# Designing a minibinder against Shewanella FliT

The target is FliT, the flagellar biosynthesis chaperone for FliD, from an unclassified Shewanella.

Target sequence: MTSQQSALAQVNQDVAATLAALANTPSEDVNSDDLVSKLQELSLQRQNILDVLLADETLTDVSFWQEQWQLTQTFSQGAIEARDHRQSLLHAGRQTTRHINMYQSIDDNR

Starting binder: MKKKKKKSKEERLEEALEQLLSVLYLMLKHMKKFMEKLLRAAGGGPGSPSLRQFLRIKMKIHFEKLQKEIEELQKQ

The predicted pose of the binder on its target:
Amino acid sequence: MTSQQSALAQVNQDVAATLAALANTPSEDVNSDDLVSKLQELSLQRQNILDVLLADETLTDVSFWQEQWQLTQTFSQGAIEARDHRQSLLHAGRQTTRHINMYQSIDDNR
Amino acid sequence: MKKKKKKSKEERLEEALEQLLSVLYLMLKHMKKFMEKLLRAAGGGPGSPSLRQFLRIKMKIHFEKLQKEIEELQKQ
Repeated sequence: MTSQQSALAQVNQDVAATLAALANTPSEDVNSDDLVSKLQELSLQRQNILDVLLADETLTDVSFWQEQWQLTQTFSQGAIEARDHRQSLLHAGRQTTRHINMYQSIDDNR
Repeated sequence: MKKKKKKSKEERLEEALEQLLSVLYLMLKHMKKFMEKLLRAAGGGPGSPSLRQFLRIKMKIHFEKLQKEIEELQKQ
């Protein structure tokens, strides 16, 4: 296992842990915003490592690349679920704001 | 009379949604590159045409499903 493969294994574990923490933290909690930012940072680190490994033409182990495909699919599903929960909260908040703004827009336009 | 601007819960949620979308685009980009890498590795050997076909079909299905899901989330 090369140093880049070891770094990938570590960042994959960190992505999985961050997604698990997101799933267990209410989306209303401001601390979940820090977890989303951490996920984005980890995803960029993962991209950089994967780009190096993908350019390595000697790394032809099918099981290794198949594992990365499966992990990426799992990570994508976790991110979609985290987005769905926040989209639902945003949609509910917009309906409440729309009712308030209909009555309060007169005050804002004086 | 000017309201003080503070980042609302709505603005924080919008920022998180944008960050999650960027994560999903990175994942989609990688899935395409993994498919190319796996097909190249499988195609380099004369003994695995059924593995190559299986990988091509399964990976194309998952790639297109993820791409469609991301596009649908952007429209909501």

Every structure and binding outcome here is a computed prediction, not a laboratory measurement.

## Trial 1

Does binding get worse or better with L24I, H30W and F34M?

Prediction: Most likely neither, so the starting binder remains the current lead.

On the binder's first helix, Met34 keeps target Trp65 and Trp69 but gives up Leu50, Leu54, Gln68 and Thr72. The binder's new Trp30 covers much of that surface, perhaps compensating. Its Ile24 trades target Ser76 for Arg83.

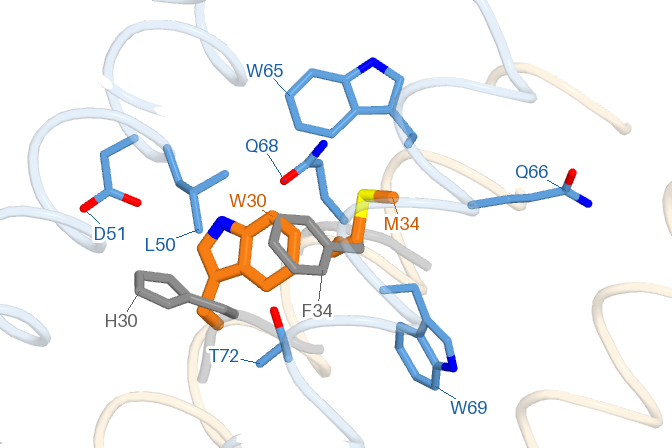
F34M and H30W near target Leu50, Trp65 and Trp69, with old side chains gray, new ones orange and target residues blue. Each close-up shows one of several predicted models, with close polar atoms joined by dashes; the text counts only contacts that most of the models share.

## Trial 2

If we swap in L26I and M59L, does the binder hold on any differently?

Prediction: Yes, it holds on better, and both replacements are carried forward.

Binder Ile26 keeps target Gln47 but leaves Ser43 and Leu44. On the second helix, Leu59 meets target Trp69 as methionine did. Binder Lys29 and His30 gain hydrogen bonds to target Gln47 and Asp51, respectively, so the benefit may be indirect.

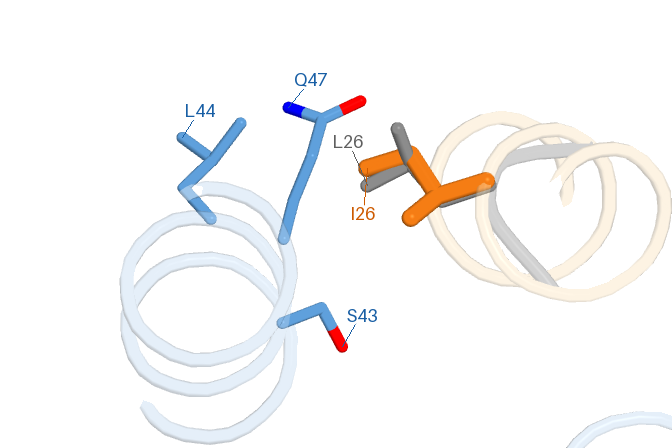
L26I beside target Ser43, Leu44 and Gln47.

## Trial 3

What do L13W, A16S and Q19F do to binding?

Prediction: Nothing notable, and the current lead stays.

Binder Trp13 leaves target Arg86, reaching Glu28 and the Ser27 backbone, while binder Ser16 still touches target Val36. Phenylalanine at binder position 19 lies against target Ser37 and Gln40 without glutamine's hydrogen bonds, suggesting those bonds are dispensable.

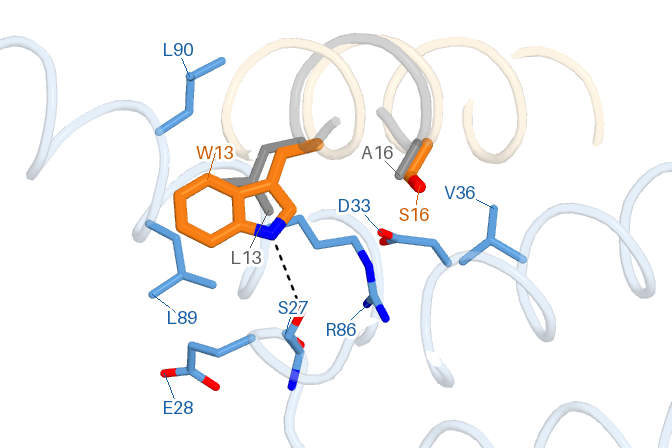
L13W and A16S near target Glu28, Val36, Leu89 and Leu90.

## Trial 4

Are Q19N and F34S harmful or helpful to the complex?

Prediction: Harmful, so neither is kept.

Binder Phe34 fills a largely hydrophobic patch around target Leu50, Leu54, Trp65 and Trp69, which small, polar serine only grazes. Binder Asn19 loses the hydrogen bonds to target Ser37 and Gln40. Since trial 3 tolerates that loss, the missing ring is the likelier cause.

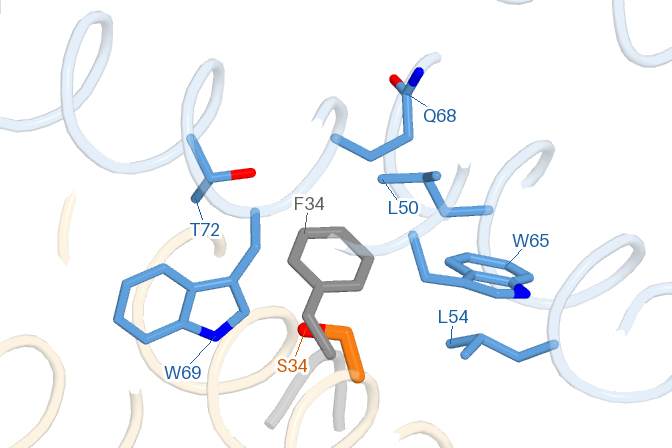
F34S among target Leu50, Leu54, Trp65 and Trp69.

## Trial 5

Does binding get worse or better with L17I and L38Q?

Prediction: Far worse, most likely, and the pair is dropped.

The binder sits differently on the target. Its Leu38 nestles against target Val62, Trp65, Gln66 and Trp69, whereas polar Gln38 only brushes Thr60. Binder position 17 shifts from target Arg86 and Gln87 toward Ala79 and Ile80. Losing a hydrophobic anchor at 38 may explain the rearrangement.

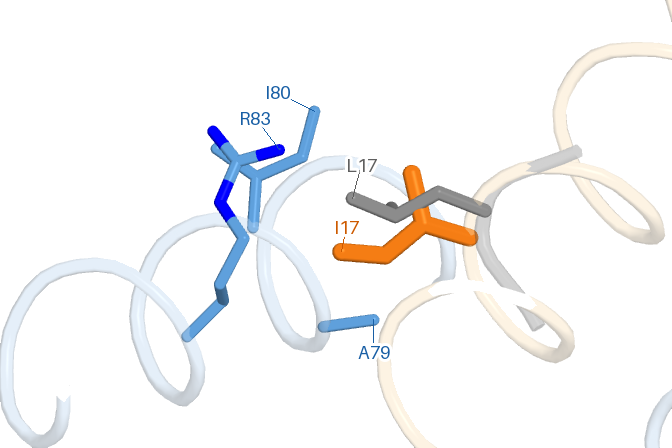
L17I near target Ala79, Ile80 and Arg83, with the old binder laid onto the new pose.

## Trial 6

If we swap in R12V, I26V and F34A, does the binder's grip change?

Prediction: Yes, it loosens, so the current lead stands.

Like serine, alanine at binder position 34 scarcely reaches target Leu54 and Trp69, again suggesting a need for bulk. Binder Val12 also loses arginine's contact with target Val30, which may contribute, while binder Val26 retains target Gln47.

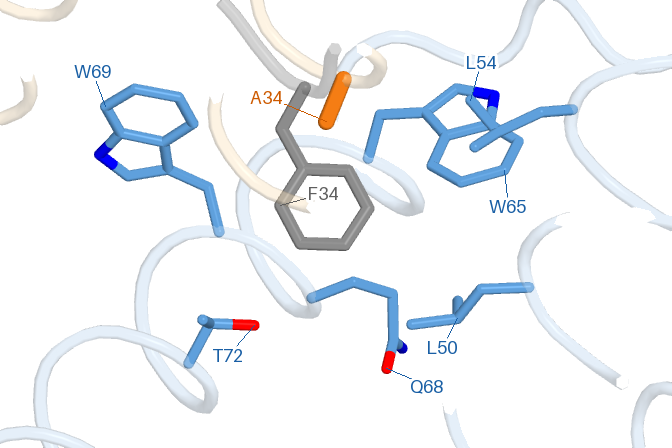
F34A facing target Leu54, Trp65 and Trp69.

## Trial 7

What do M31I, L38V and Q76Y do to binding?

Prediction: They weaken it and are discarded.

Binder Ile31 loses target Gln73, and the binder's smaller Val38 loses target Val62 and Trp69. At the binder's tail, Tyr76 exchanges contact with target Gln87 for a backbone hydrogen bond to Arg94. Thinner packing around target Trp69 is a plausible cause.

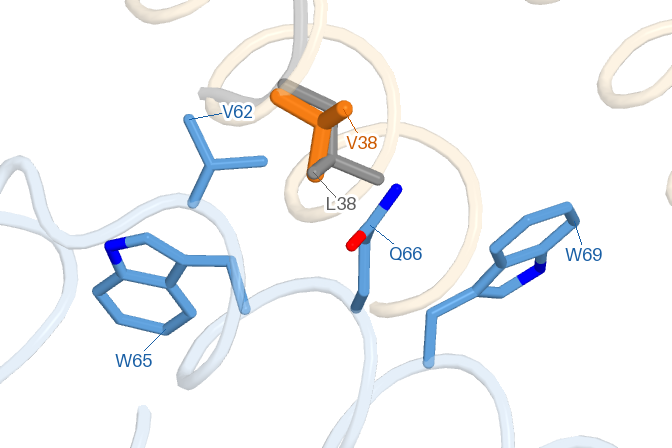
L38V beside target Val62, Trp65, Gln66 and Trp69.

## Trial 8

Are M31L, A41L and H62E harmful or helpful to the complex?

Prediction: Helpful, and all three enter the current lead.

Binder Leu31 preserves methionine's contacts with target Trp69, Thr72 and Gln73. Binder Leu41 rests against target Thr60 and Val62, which alanine hardly reached. Binder Glu62 leaves target Gln73 but accepts a hydrogen bond from Trp69. Both the added packing and this bond could help, though neither is tested alone.

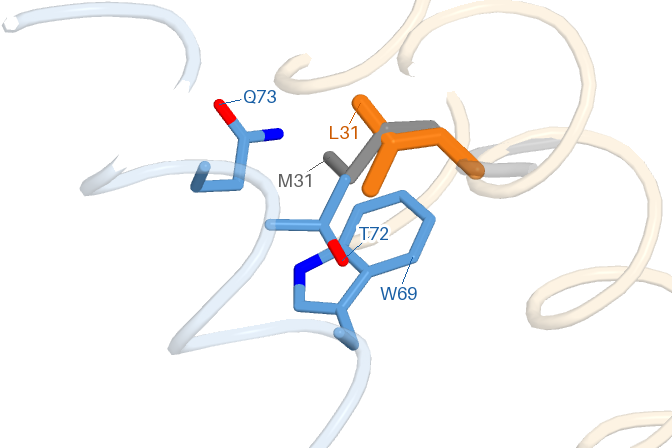
M31L against target Trp69, Thr72 and Gln73.

## Trial 9

Does binding get worse or better with E10D and L73E?

Prediction: Worse, most likely, so the current lead is unchanged.

The binder's shorter Asp10 loses the salt bridge to target Arg94. Its Glu73 gains a salt bridge to target Arg83 and a hydrogen bond to Gln87 but abandons Ile80. These polar gains apparently fail to repay the losses.

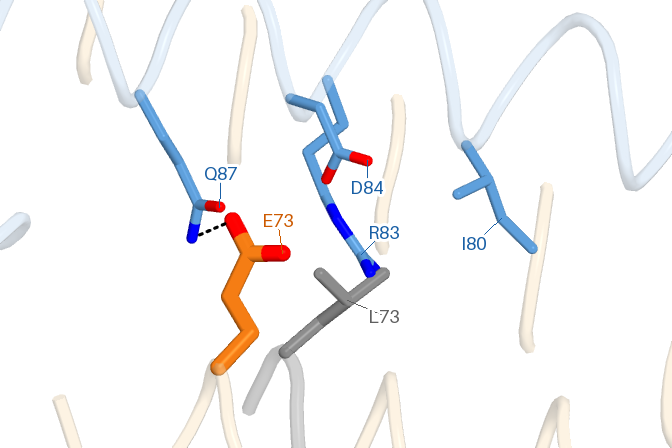
L73E near target Ile80, Arg83, Asp84 and Gln87.

## Trial 10

If we swap in E14Q and L24I, does the binder hold on any differently?

Prediction: Yes, it holds less well, and neither replacement stays.

Uncharged binder Gln14 leaves target Leu90 and reduces the Arg94 salt bridge to a hydrogen bond. Binder Ile24 again trades target Ser76 for Arg83. Because L24I is tolerated within trial 1, suspicion falls more on the lost charge.

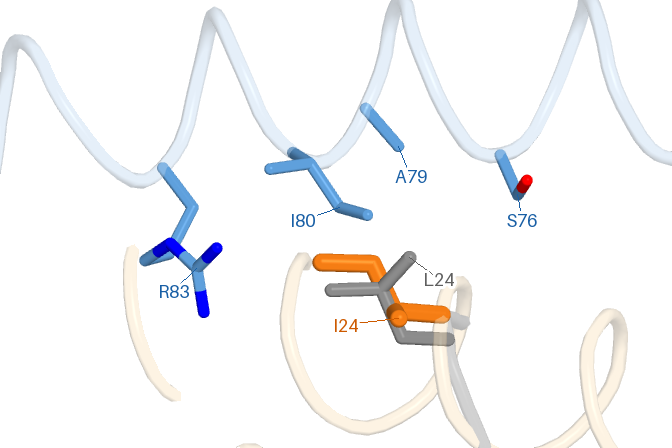
L24I beside target Ser76, Ala79, Ile80 and Arg83.

## Trial 11

What do E14D, I26A and M35Q do to binding?

Prediction: They weaken it, and the current lead remains.

Binder Asp14 keeps the salt bridge to target Arg94 but loses Leu90. Binder Ala26 gives up isoleucine's close fit against target Leu44 and Gln47, while position 35 only skims target Trp69 either way. Shortening the side chains at 14 and 26 probably costs useful packing.

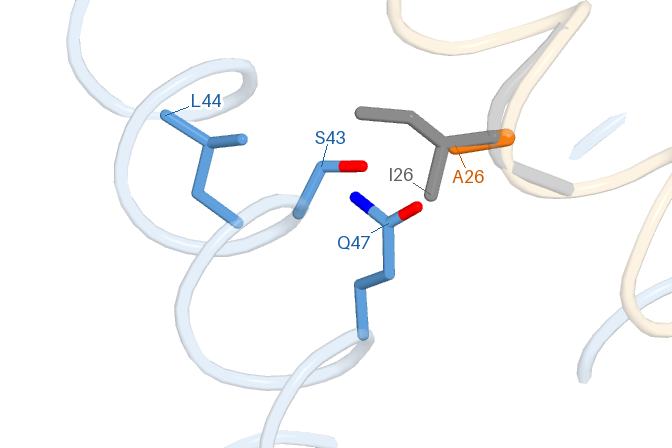
I26A near target Ser43, Leu44 and Gln47.

## Trial 12

Are Q19E and S22R harmful or helpful to the complex?

Prediction: Harmful, so both are set aside.

Binder Glu19 keeps its hydrogen bond to target Ser37 but loses the one to Gln40, which now bonds to binder Arg22. Farther away, binder Lys29 and Glu62 lose polar links to target Asp51 and Trp69. These contacts point to no clear cause.

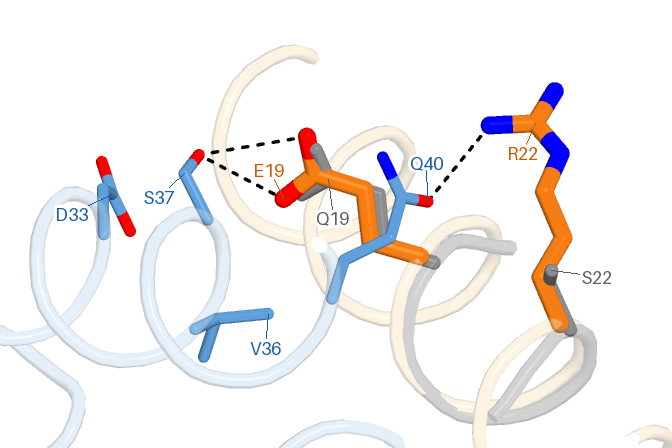
Q19E and S22R near target Val36, Ser37 and Gln40.

## Trial 13

Does binding get worse or better with L17I and L38I?

Prediction: Better, most likely, and this becomes the current lead.

Binder Ile17 keeps target Arg86 and Gln87 but releases Arg83, and binder Ile38 touches target Trp65 and Gln66 as leucine did. New hydrogen bonds, from binder Ser22 to target Gln40 and binder Lys37 to the target's Leu54 backbone, may explain the gain. Trial 5 also contains L17I, so its setback more likely reflects glutamine at 38.

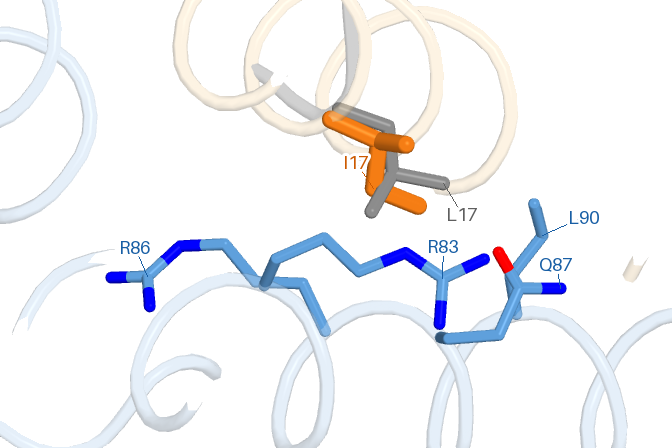
L17I beside target Arg83, Arg86, Gln87 and Leu90.

## Trial 14

If we swap in L55Y and L66E, does the binder's grip change?

Prediction: Yes, it becomes far weaker, and the pair is dropped.

Binder position 55 only grazes target Gln66 either way. Binder Glu66 hydrogen-bonds to target Ser76, where leucine made a nonpolar contact. These modest changes do not explain so large a loss, though partly burying a charge could be costly.

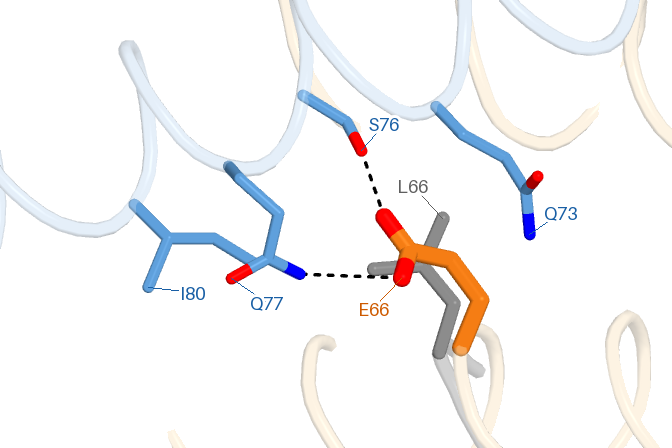
L66E among target Gln73, Ser76, Gln77 and Ile80.

## Trial 15

What do K4F and Q19I do to binding?

Prediction: Binding holds steady, and neither is adopted.

Binder position 4 lies in a loop with no lasting target contact. Binder Ile19 still touches target Val36 and Gln40 but cannot make glutamine's hydrogen bonds, again suggesting that packing suffices here.

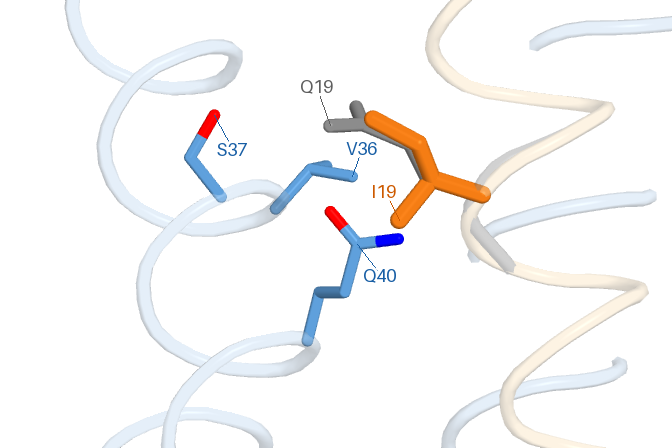
Q19I against target Val36, Ser37 and Gln40.

## Trial 16

Are K4F and F34L harmful or helpful to the complex?

Prediction: Roughly neutral, so the current lead stays.

Binder Phe4 again finds no steady partner. Binder Leu34 loses target Leu50 and Leu54 but keeps Trp65, Gln68 and Trp69. As with methionine, a sizeable hydrophobic side chain seems adequate without an aromatic ring.

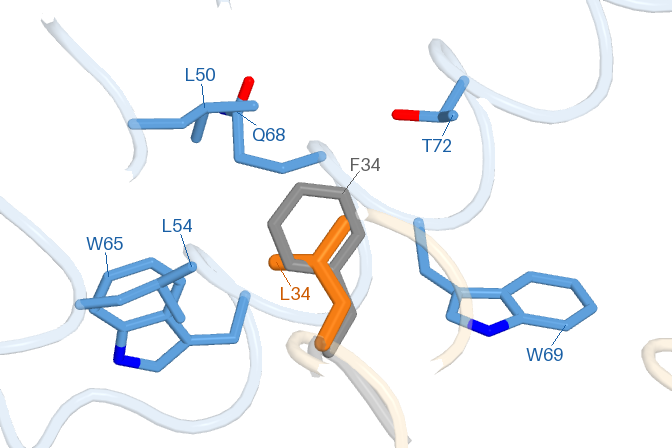
F34L among target Leu50, Leu54, Trp65 and Trp69.

## The final design

The best design comes from trial 13. It carries L17I, L26I, M31L, L38I, A41L, M59L and H62E, and is predicted to bind far better than the starting binder, with a confidently modelled interface.

Final binder: MKKKKKKSKEERLEEAIEQLLSVLYIMLKHLKKFMEKILRLAGGGPGSPSLRQFLRIKLKIEFEKLQKEIEELQKQ

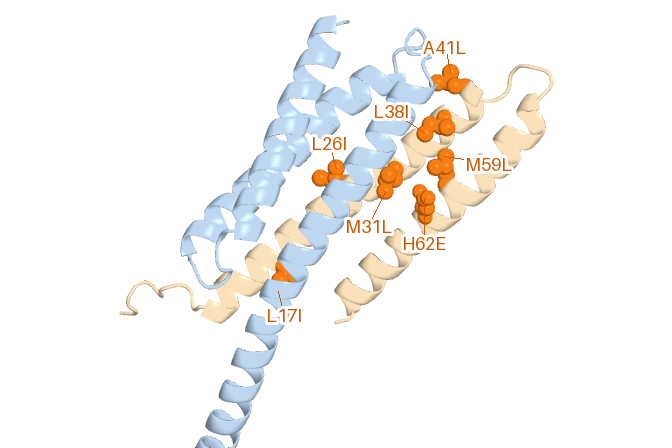
The whole final complex, with the target pale blue, the binder pale orange and side chains that differ from the start as orange spheres.

## What this target wants

The binder's long first helix carries most of the modelled interface, supported by the second. Because replacements come in groups, the preferences at single positions are inferences.

Around target Trp65 and Trp69, the predictions favor hydrophobic bulk: phenylalanine, leucine or methionine at binder position 34, isoleucine or leucine at 38, and leucine at 31 and 59. They also favor binder Leu41 reaching target Val62, and binder Glu62 hydrogen-bonding to target Trp69.

Farther along, they favor isoleucine at binder positions 17 and 26, and glutamates at 10 and 14, long enough both to touch target Leu90 and to pair with Arg94. Binder position 19 accepts glutamine, isoleucine or phenylalanine.

The predictions argue against serine or alanine at binder position 34, glutamine or valine at 38, shorter side chains at 26, and glutamate in place of Leu66 or Leu73, even when it makes a new polar contact.